Researcher: The target is a peptidase C39-like domain-containing protein from Collinsella.

Target sequence: MPHIYQIDPAWSELPYAGGTIRQNACGPTCLTMVYIYKTGHTDMTPVDMCALSEAGNYAPTGATEWSFMTSGAWQLGLNGTQLYNDRDSMAQALRSGAPVIAAVRPGTFTNVGHYIVLYGIDDADQIGVYDPNSQSRSARRWGVVELLNEIEAMWAYY

Starting minibinder: GDDDEEDEALLAALDGLSEEELEKLWKALLAAAQAVANSKDGANNPEAKALFRRLLRLYARIRYAWFLRFGREHHHHHHHHHHRRDGAQN

Modeller: Every structure and effect on binding here is a computed prediction, not a measurement.

Researcher: The binder's Arg53 hydrogen-bonds to target Tyr35, forms a salt bridge with Asp43 and rests against Met44 and Leu76. With glutamine in place of Arg53, would predicted binding get stronger?

Modeller: No, it would weaken sharply, and the mutant has no reliable pose. Glutamine is shorter and uncharged, so it probably cannot serve Tyr35 and Asp43 together. The starting design remains the incumbent.

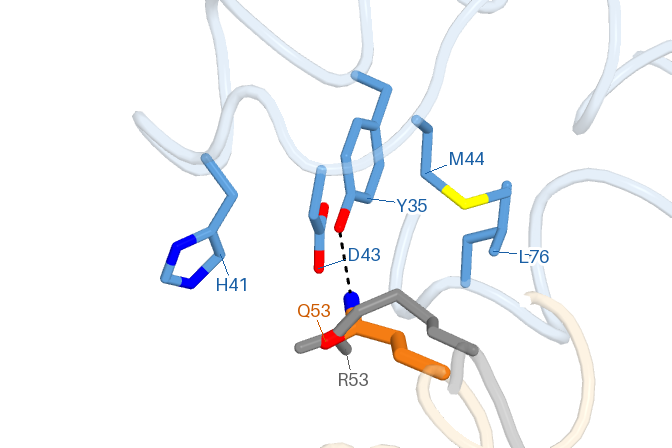
Glutamine in place of binder Arg53 near target Tyr35, Asp43, Met44 and Leu76, with the old side chain gray, the new orange and target residues blue. Only one of the repeated predictions is pictured each time, with dashes for its possible hydrogen bonds; only those that persist from model to model count as bonds in the text.

Researcher: The binder's terminal Asn90 touches target Ala63 and Val112. Will the target be bound less tightly with leucine in place of Asn90?

Modeller: No, about equally tightly in the prediction. Leucine only grazes target Gly113 and His114, apparently burying too little surface to help. Asn90 stays.

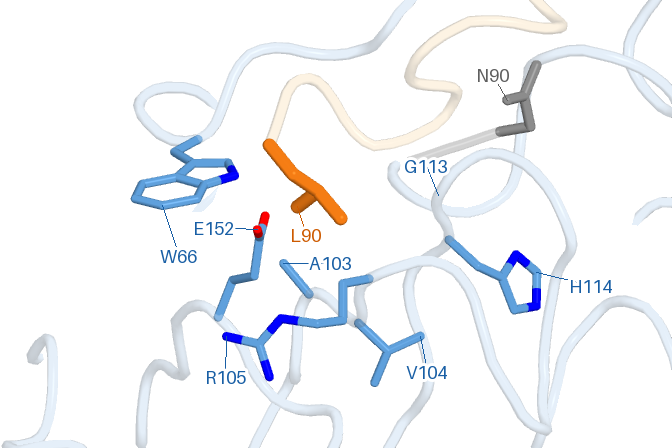
Leucine in place of binder Asn90 near target Gly113 and His114, with the old binder overlaid on the new pose.

Researcher: Binder Lys49 brushes the target from Trp74 to Gly77, and binder Tyr64 lies against target Leu14. Can arginine in place of Lys49, with glutamate in place of Tyr64, be regarded as beneficial?

Modeller: Yes, the pair is predicted to help, and this mutant becomes the incumbent. Arg49 settles against target Gly77, while Glu64 still meets Leu14. Arginine's longer reach may matter, but neither edit can be credited separately.

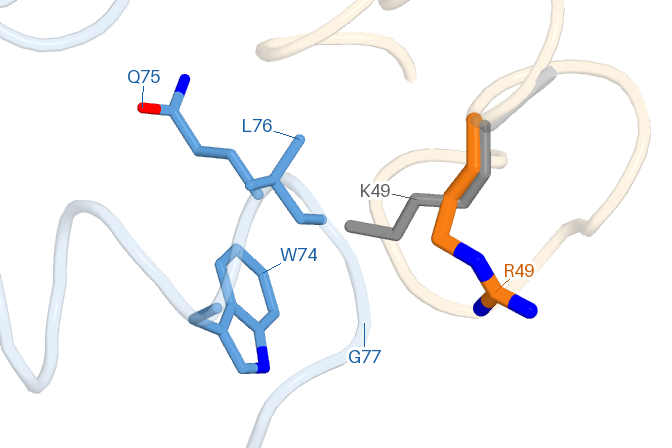
Arginine in place of binder Lys49 beside target Trp74, Gln75, Leu76 and Gly77.

Researcher: Binder Arg57 hydrogen-bonds to the backbone of target Asp43 and contacts Met44 and Asp48. Is tryptophan in place of Arg57 likely to strengthen binding?

Modeller: No, predicted binding falls steeply. Tryptophan scarcely reaches target Asp48, and binder Arg53 loses its packing against Tyr35 and Met44. New contacts elsewhere, including binder Tyr59 with target Glu54, do not compensate. A bulky neutral ring probably suits this acidic patch poorly, so Arg57 stays.

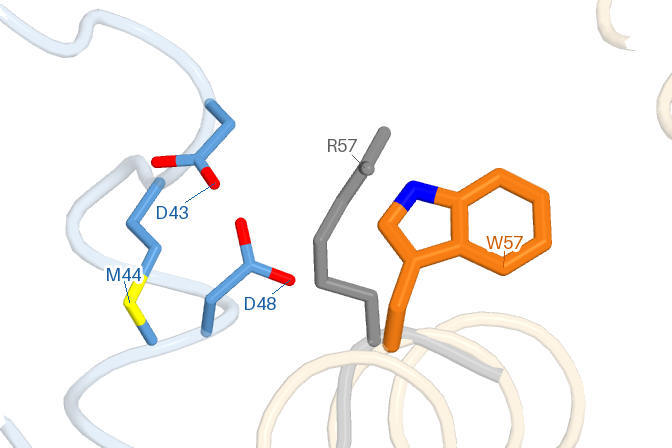
Tryptophan in place of binder Arg57 near target Asp43, Met44 and Asp48.

Researcher: Ala37, in the binder's second helix, hardly reaches target Gln75. With methionine in place of Ala37, would binding get stronger?

Modeller: Yes, it is predicted to, making this mutant the incumbent. Methionine lies against Gln75, plausibly filling a gap that alanine leaves. Binder Arg49 also gains contact with target Leu76, and binder His79 with target Gly18.

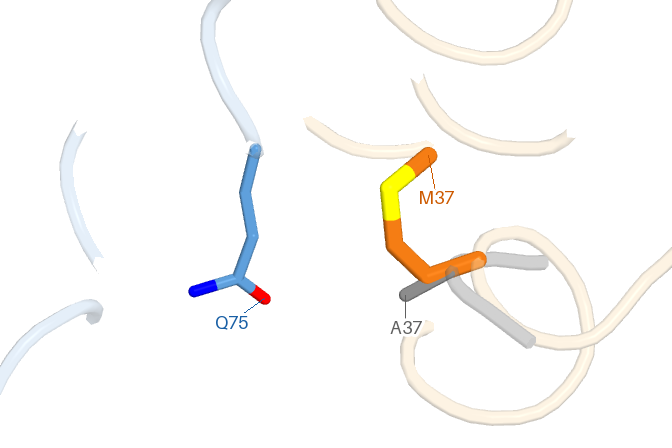
Methionine in place of binder Ala37 beside target Gln75.

Researcher: Asp86, in the binder's tail, has no lasting target contact. Will the target be bound less tightly with methionine in place of Asp86?

Modeller: No, modelled binding is about the same. The pose shifts, and Met86 meets target Trp66 through packing and a backbone hydrogen bond. Binder Ala88 trades target Glu65 for Thr64, Gly113 and His114. The tail seems to rearrange without net gain, and the edit is dropped.

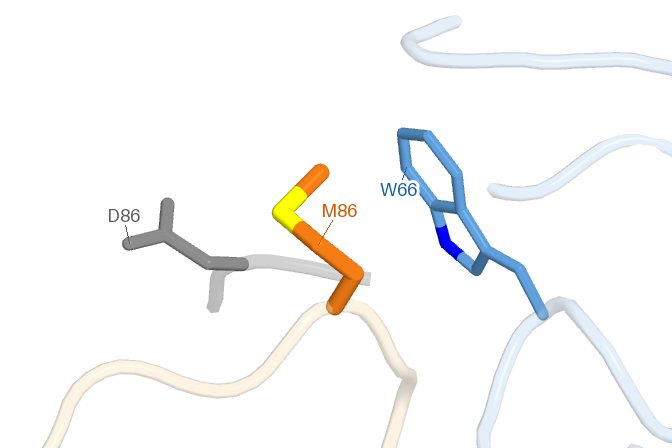
Methionine in place of binder Asp86 beside target Trp66.

Researcher: Binder Arg57 contacts target Asp43, Met44 and Asp48, while binder Ala60 skims Val47, Asp48 and Ala51. Can phenylalanine in place of Arg57, with glutamate in place of Ala60, be regarded as beneficial?

Modeller: No, the prediction is far worse, with no dependable pose, so the incumbent stands. Removing a positive charge and adding a negative one near target Asp48 probably causes repulsion, though the edits' shares cannot be separated.

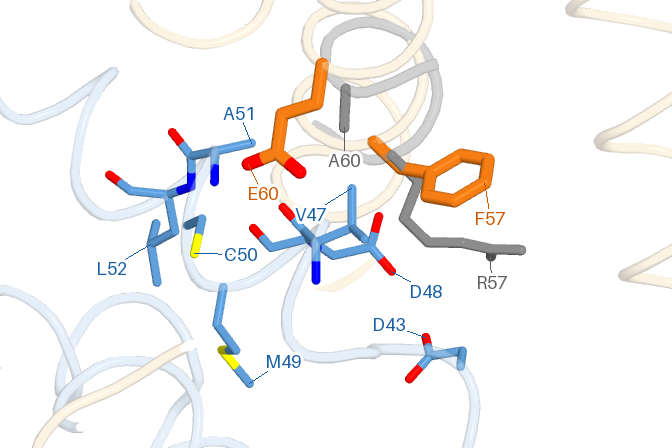
Phenylalanine in place of binder Arg57 and glutamate in place of Ala60, overlaid on the earlier pose near target Asp43, Val47, Asp48 and Ala51.

Researcher: Binder Arg49 rests on target Leu76 and Gly77, and binder Arg53 links target Tyr35 and Asp43. Is tyrosine in place of Arg49, with aspartate in place of Arg53, likely to strengthen binding?

Modeller: No, it is expected to weaken it greatly, and both edits are dropped. No convincing pose emerges. Aspartate would face target Asp43 with like charge, and losing Arg53 already hurts with glutamine, so the tyrosine's own effect is unknown.

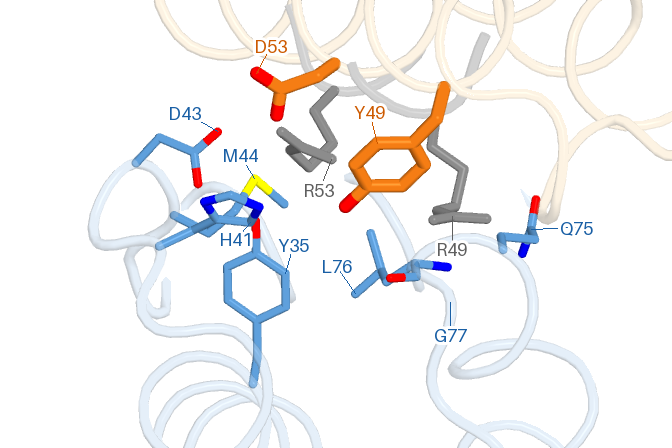
Tyrosine in place of binder Arg49 and aspartate in place of Arg53, overlaid on the earlier pose near target Tyr35, Asp43, Leu76 and Gly77.

Researcher: Ala43, in a binder loop, touches target Trp74. With proline in place of Ala43, would binding get stronger?

Modeller: No, predicted binding would stay about level. Proline keeps the Trp74 contact, suggesting that either compact side chain fits, although binder Arg49 and His79 lose their target contacts. The binder keeps Ala43.

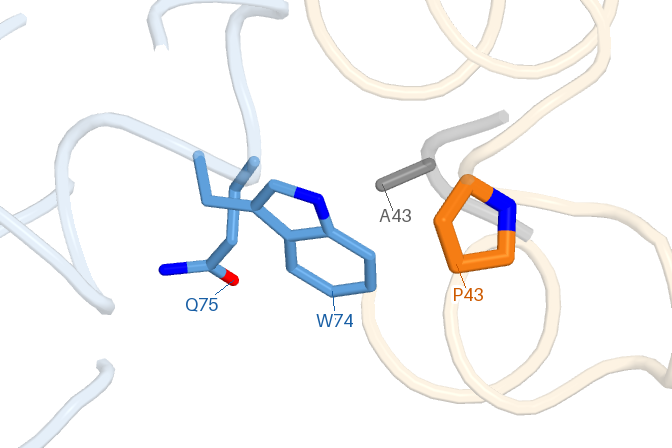
Proline in place of binder Ala43 near target Trp74 and Gln75.

Researcher: Leu56, in the binder's third helix, sits against target Ala51 and Leu52. Will the target be bound less tightly with isoleucine in place of Leu56?

Modeller: No, more tightly in the prediction, and this mutant becomes the incumbent. Isoleucine touches the same residues, while binder Arg57 gains a salt bridge to target Asp43 and binder His79 leaves target Gly18. The different branching may seat the helix better against this nonpolar patch.

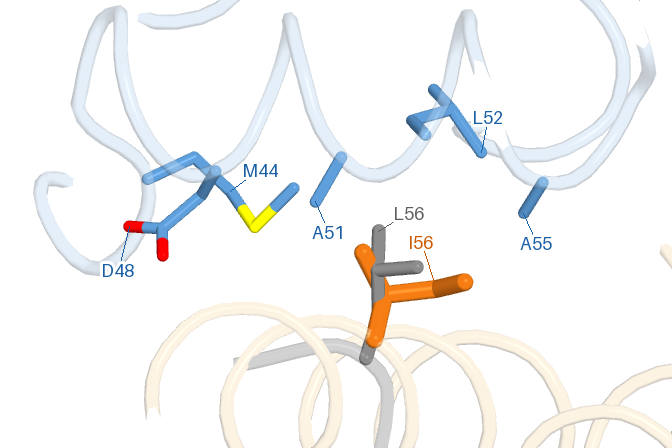
Isoleucine in place of binder Leu56 beside target Ala51 and Leu52.

Researcher: Binder Leu30 contacts target Ala55. Can glutamate in place of Leu30 be regarded as beneficial?

Modeller: No, it is predicted to be inconsequential. Glutamate still touches Ala55, perhaps through its carbon stem, so this contact seems undemanding. Leu30 stays.

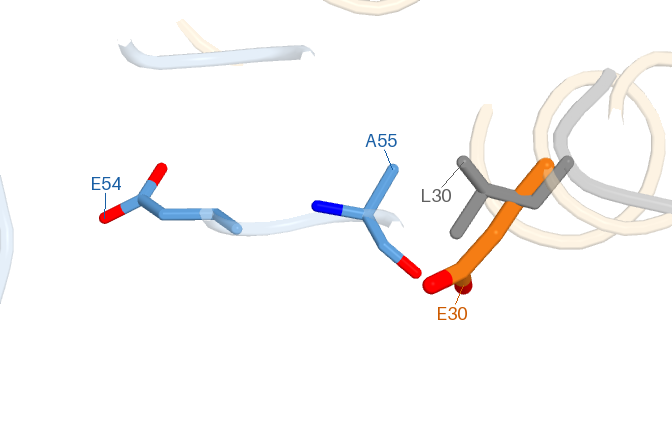
Glutamate in place of binder Leu30 near target Glu54 and Ala55.

Researcher: Binder Tyr59 lies across target Ala51 and Ala55. Is tryptophan in place of Tyr59 likely to strengthen binding?

Modeller: No, modelled binding is much weaker, so Tyr59 stays. Tryptophan keeps both contacts and adds target Glu54, but binder Glu64 loses target Leu14. The larger ring may nudge the helix away, though the contacts hardly explain so large a drop.

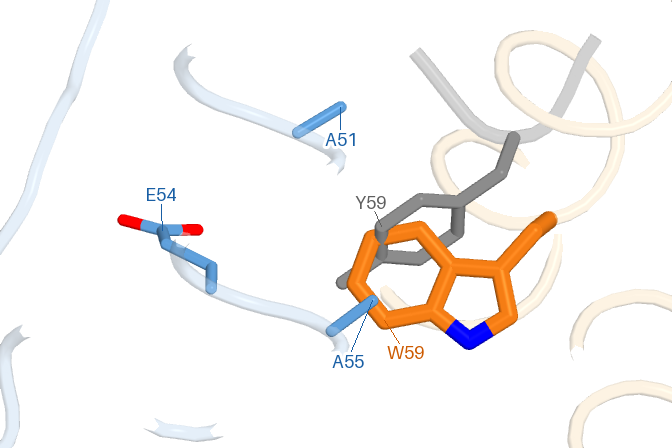
Tryptophan in place of binder Tyr59 beside target Ala51, Glu54 and Ala55.

Researcher: Binder Lys40, in a loop, has no consistent target contact, while Tyr59 covers target Ala51 and Ala55. With proline in place of Lys40 and tryptophan in place of Tyr59, would binding get stronger?

Modeller: No, it is predicted to weaken severely, with no trustworthy pose. The tryptophan is damaging alone, and proline does not rescue it. The incumbent stands.

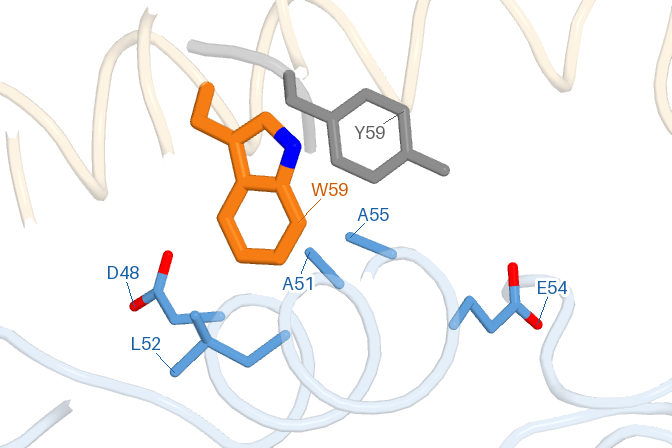
Tryptophan in place of binder Tyr59 near target Ala51, Glu54 and Ala55.

Researcher: Binder Phe67 rests on target Pro15, and binder Asp86 has no steady partner. Will the target be bound less tightly with tyrosine in place of Phe67 and methionine in place of Asp86?

Modeller: No, about as tightly in the prediction, and neither edit is kept. Tyrosine retains Pro15. The pose shifts again, with Met86 meeting target Trp66 and binder Ala88 reaching target Thr64, His114 and Tyr115. This looks like another equivalent tail arrangement.

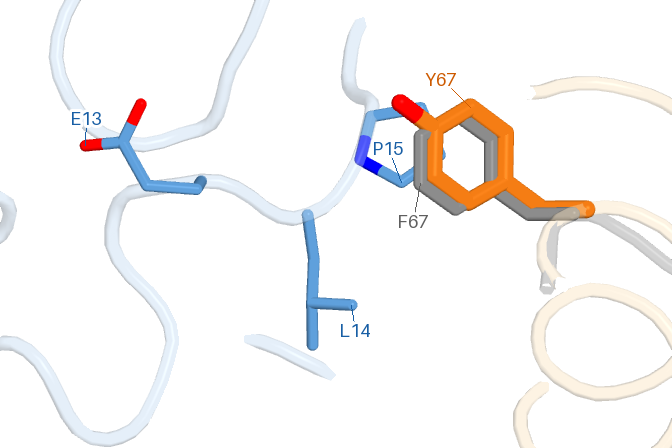
Tyrosine in place of binder Phe67 near target Glu13, Leu14 and Pro15.

Researcher: Can tyrosine in place of Phe67 alone, at that contact with target Pro15, be regarded as beneficial?

Modeller: No, its predicted effect is negligible, so Phe67 stays. Either ring lies against Pro15, and the added hydroxyl apparently contributes little.

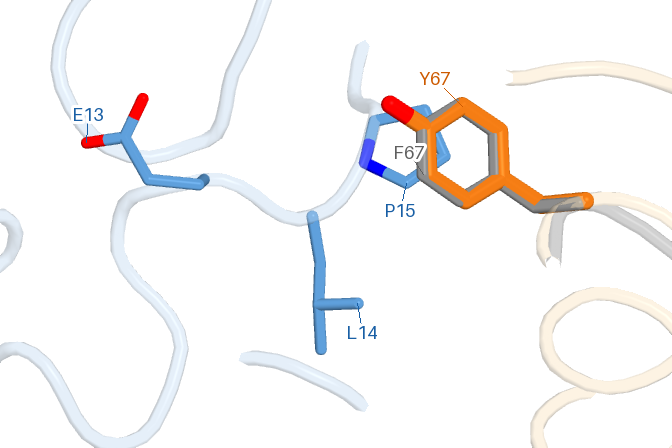
Tyrosine in place of binder Phe67 beside target Leu14 and Pro15.

Researcher: Which design is best overall?

Modeller: The incumbent with Met37, Arg49, Ile56 and Glu64. It has a confidently modelled interface and is predicted to bind far better than the start.

Final sequence: GDDDEEDEALLAALDGLSEEELEKLWKALLAAAQAVMNSKDGANNPEARALFRRLIRLYARIREAWFLRFGREHHHHHHHHHHRRDGAQN

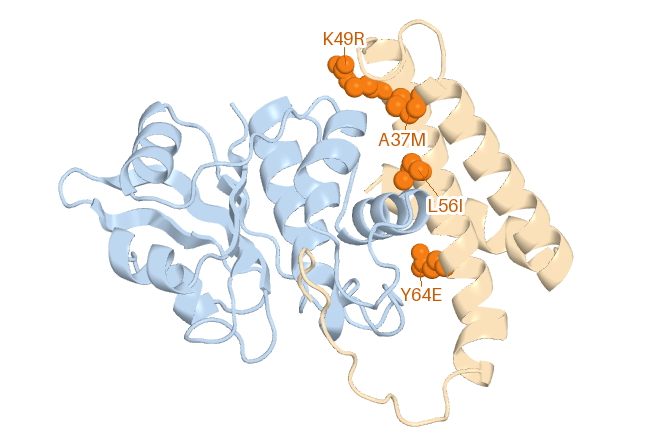
The final complex, with the target pale blue, the binder pale orange and side chains that differ from the start as orange spheres.

Researcher: What does this target want from a binder?

Modeller: The predictions favor a helix offering positive charges to the target's acidic residues. Binder Arg53 engages target Tyr35 and Asp43, Arg57 pairs with Asp43, Arg61 with Asp48, and Arg63 with Glu54. Every mutant lacking Arg53 or Arg57 fares far worse.

They also favor well-fitted nonpolar contacts: binder Ile56 on target Ala51 and Leu52, Met37 on Gln75, and Tyr59 on Ala51 and Ala55. Binder Arg49 and Glu64 are supported only as a pair.

The tail adds a second site, where binder Gln89 hydrogen-bonds to target Thr64, Trp66, Val104 and Glu152, though no mutant tests that residue. Binder positions 30, 43, 67, 86 and 90 tolerate the replacements tried without predicted gain.

The predictions argue against neutral or acidic side chains at binder position 53, aromatic rings at 57, and tryptophan at 59, even though it touches more of the target.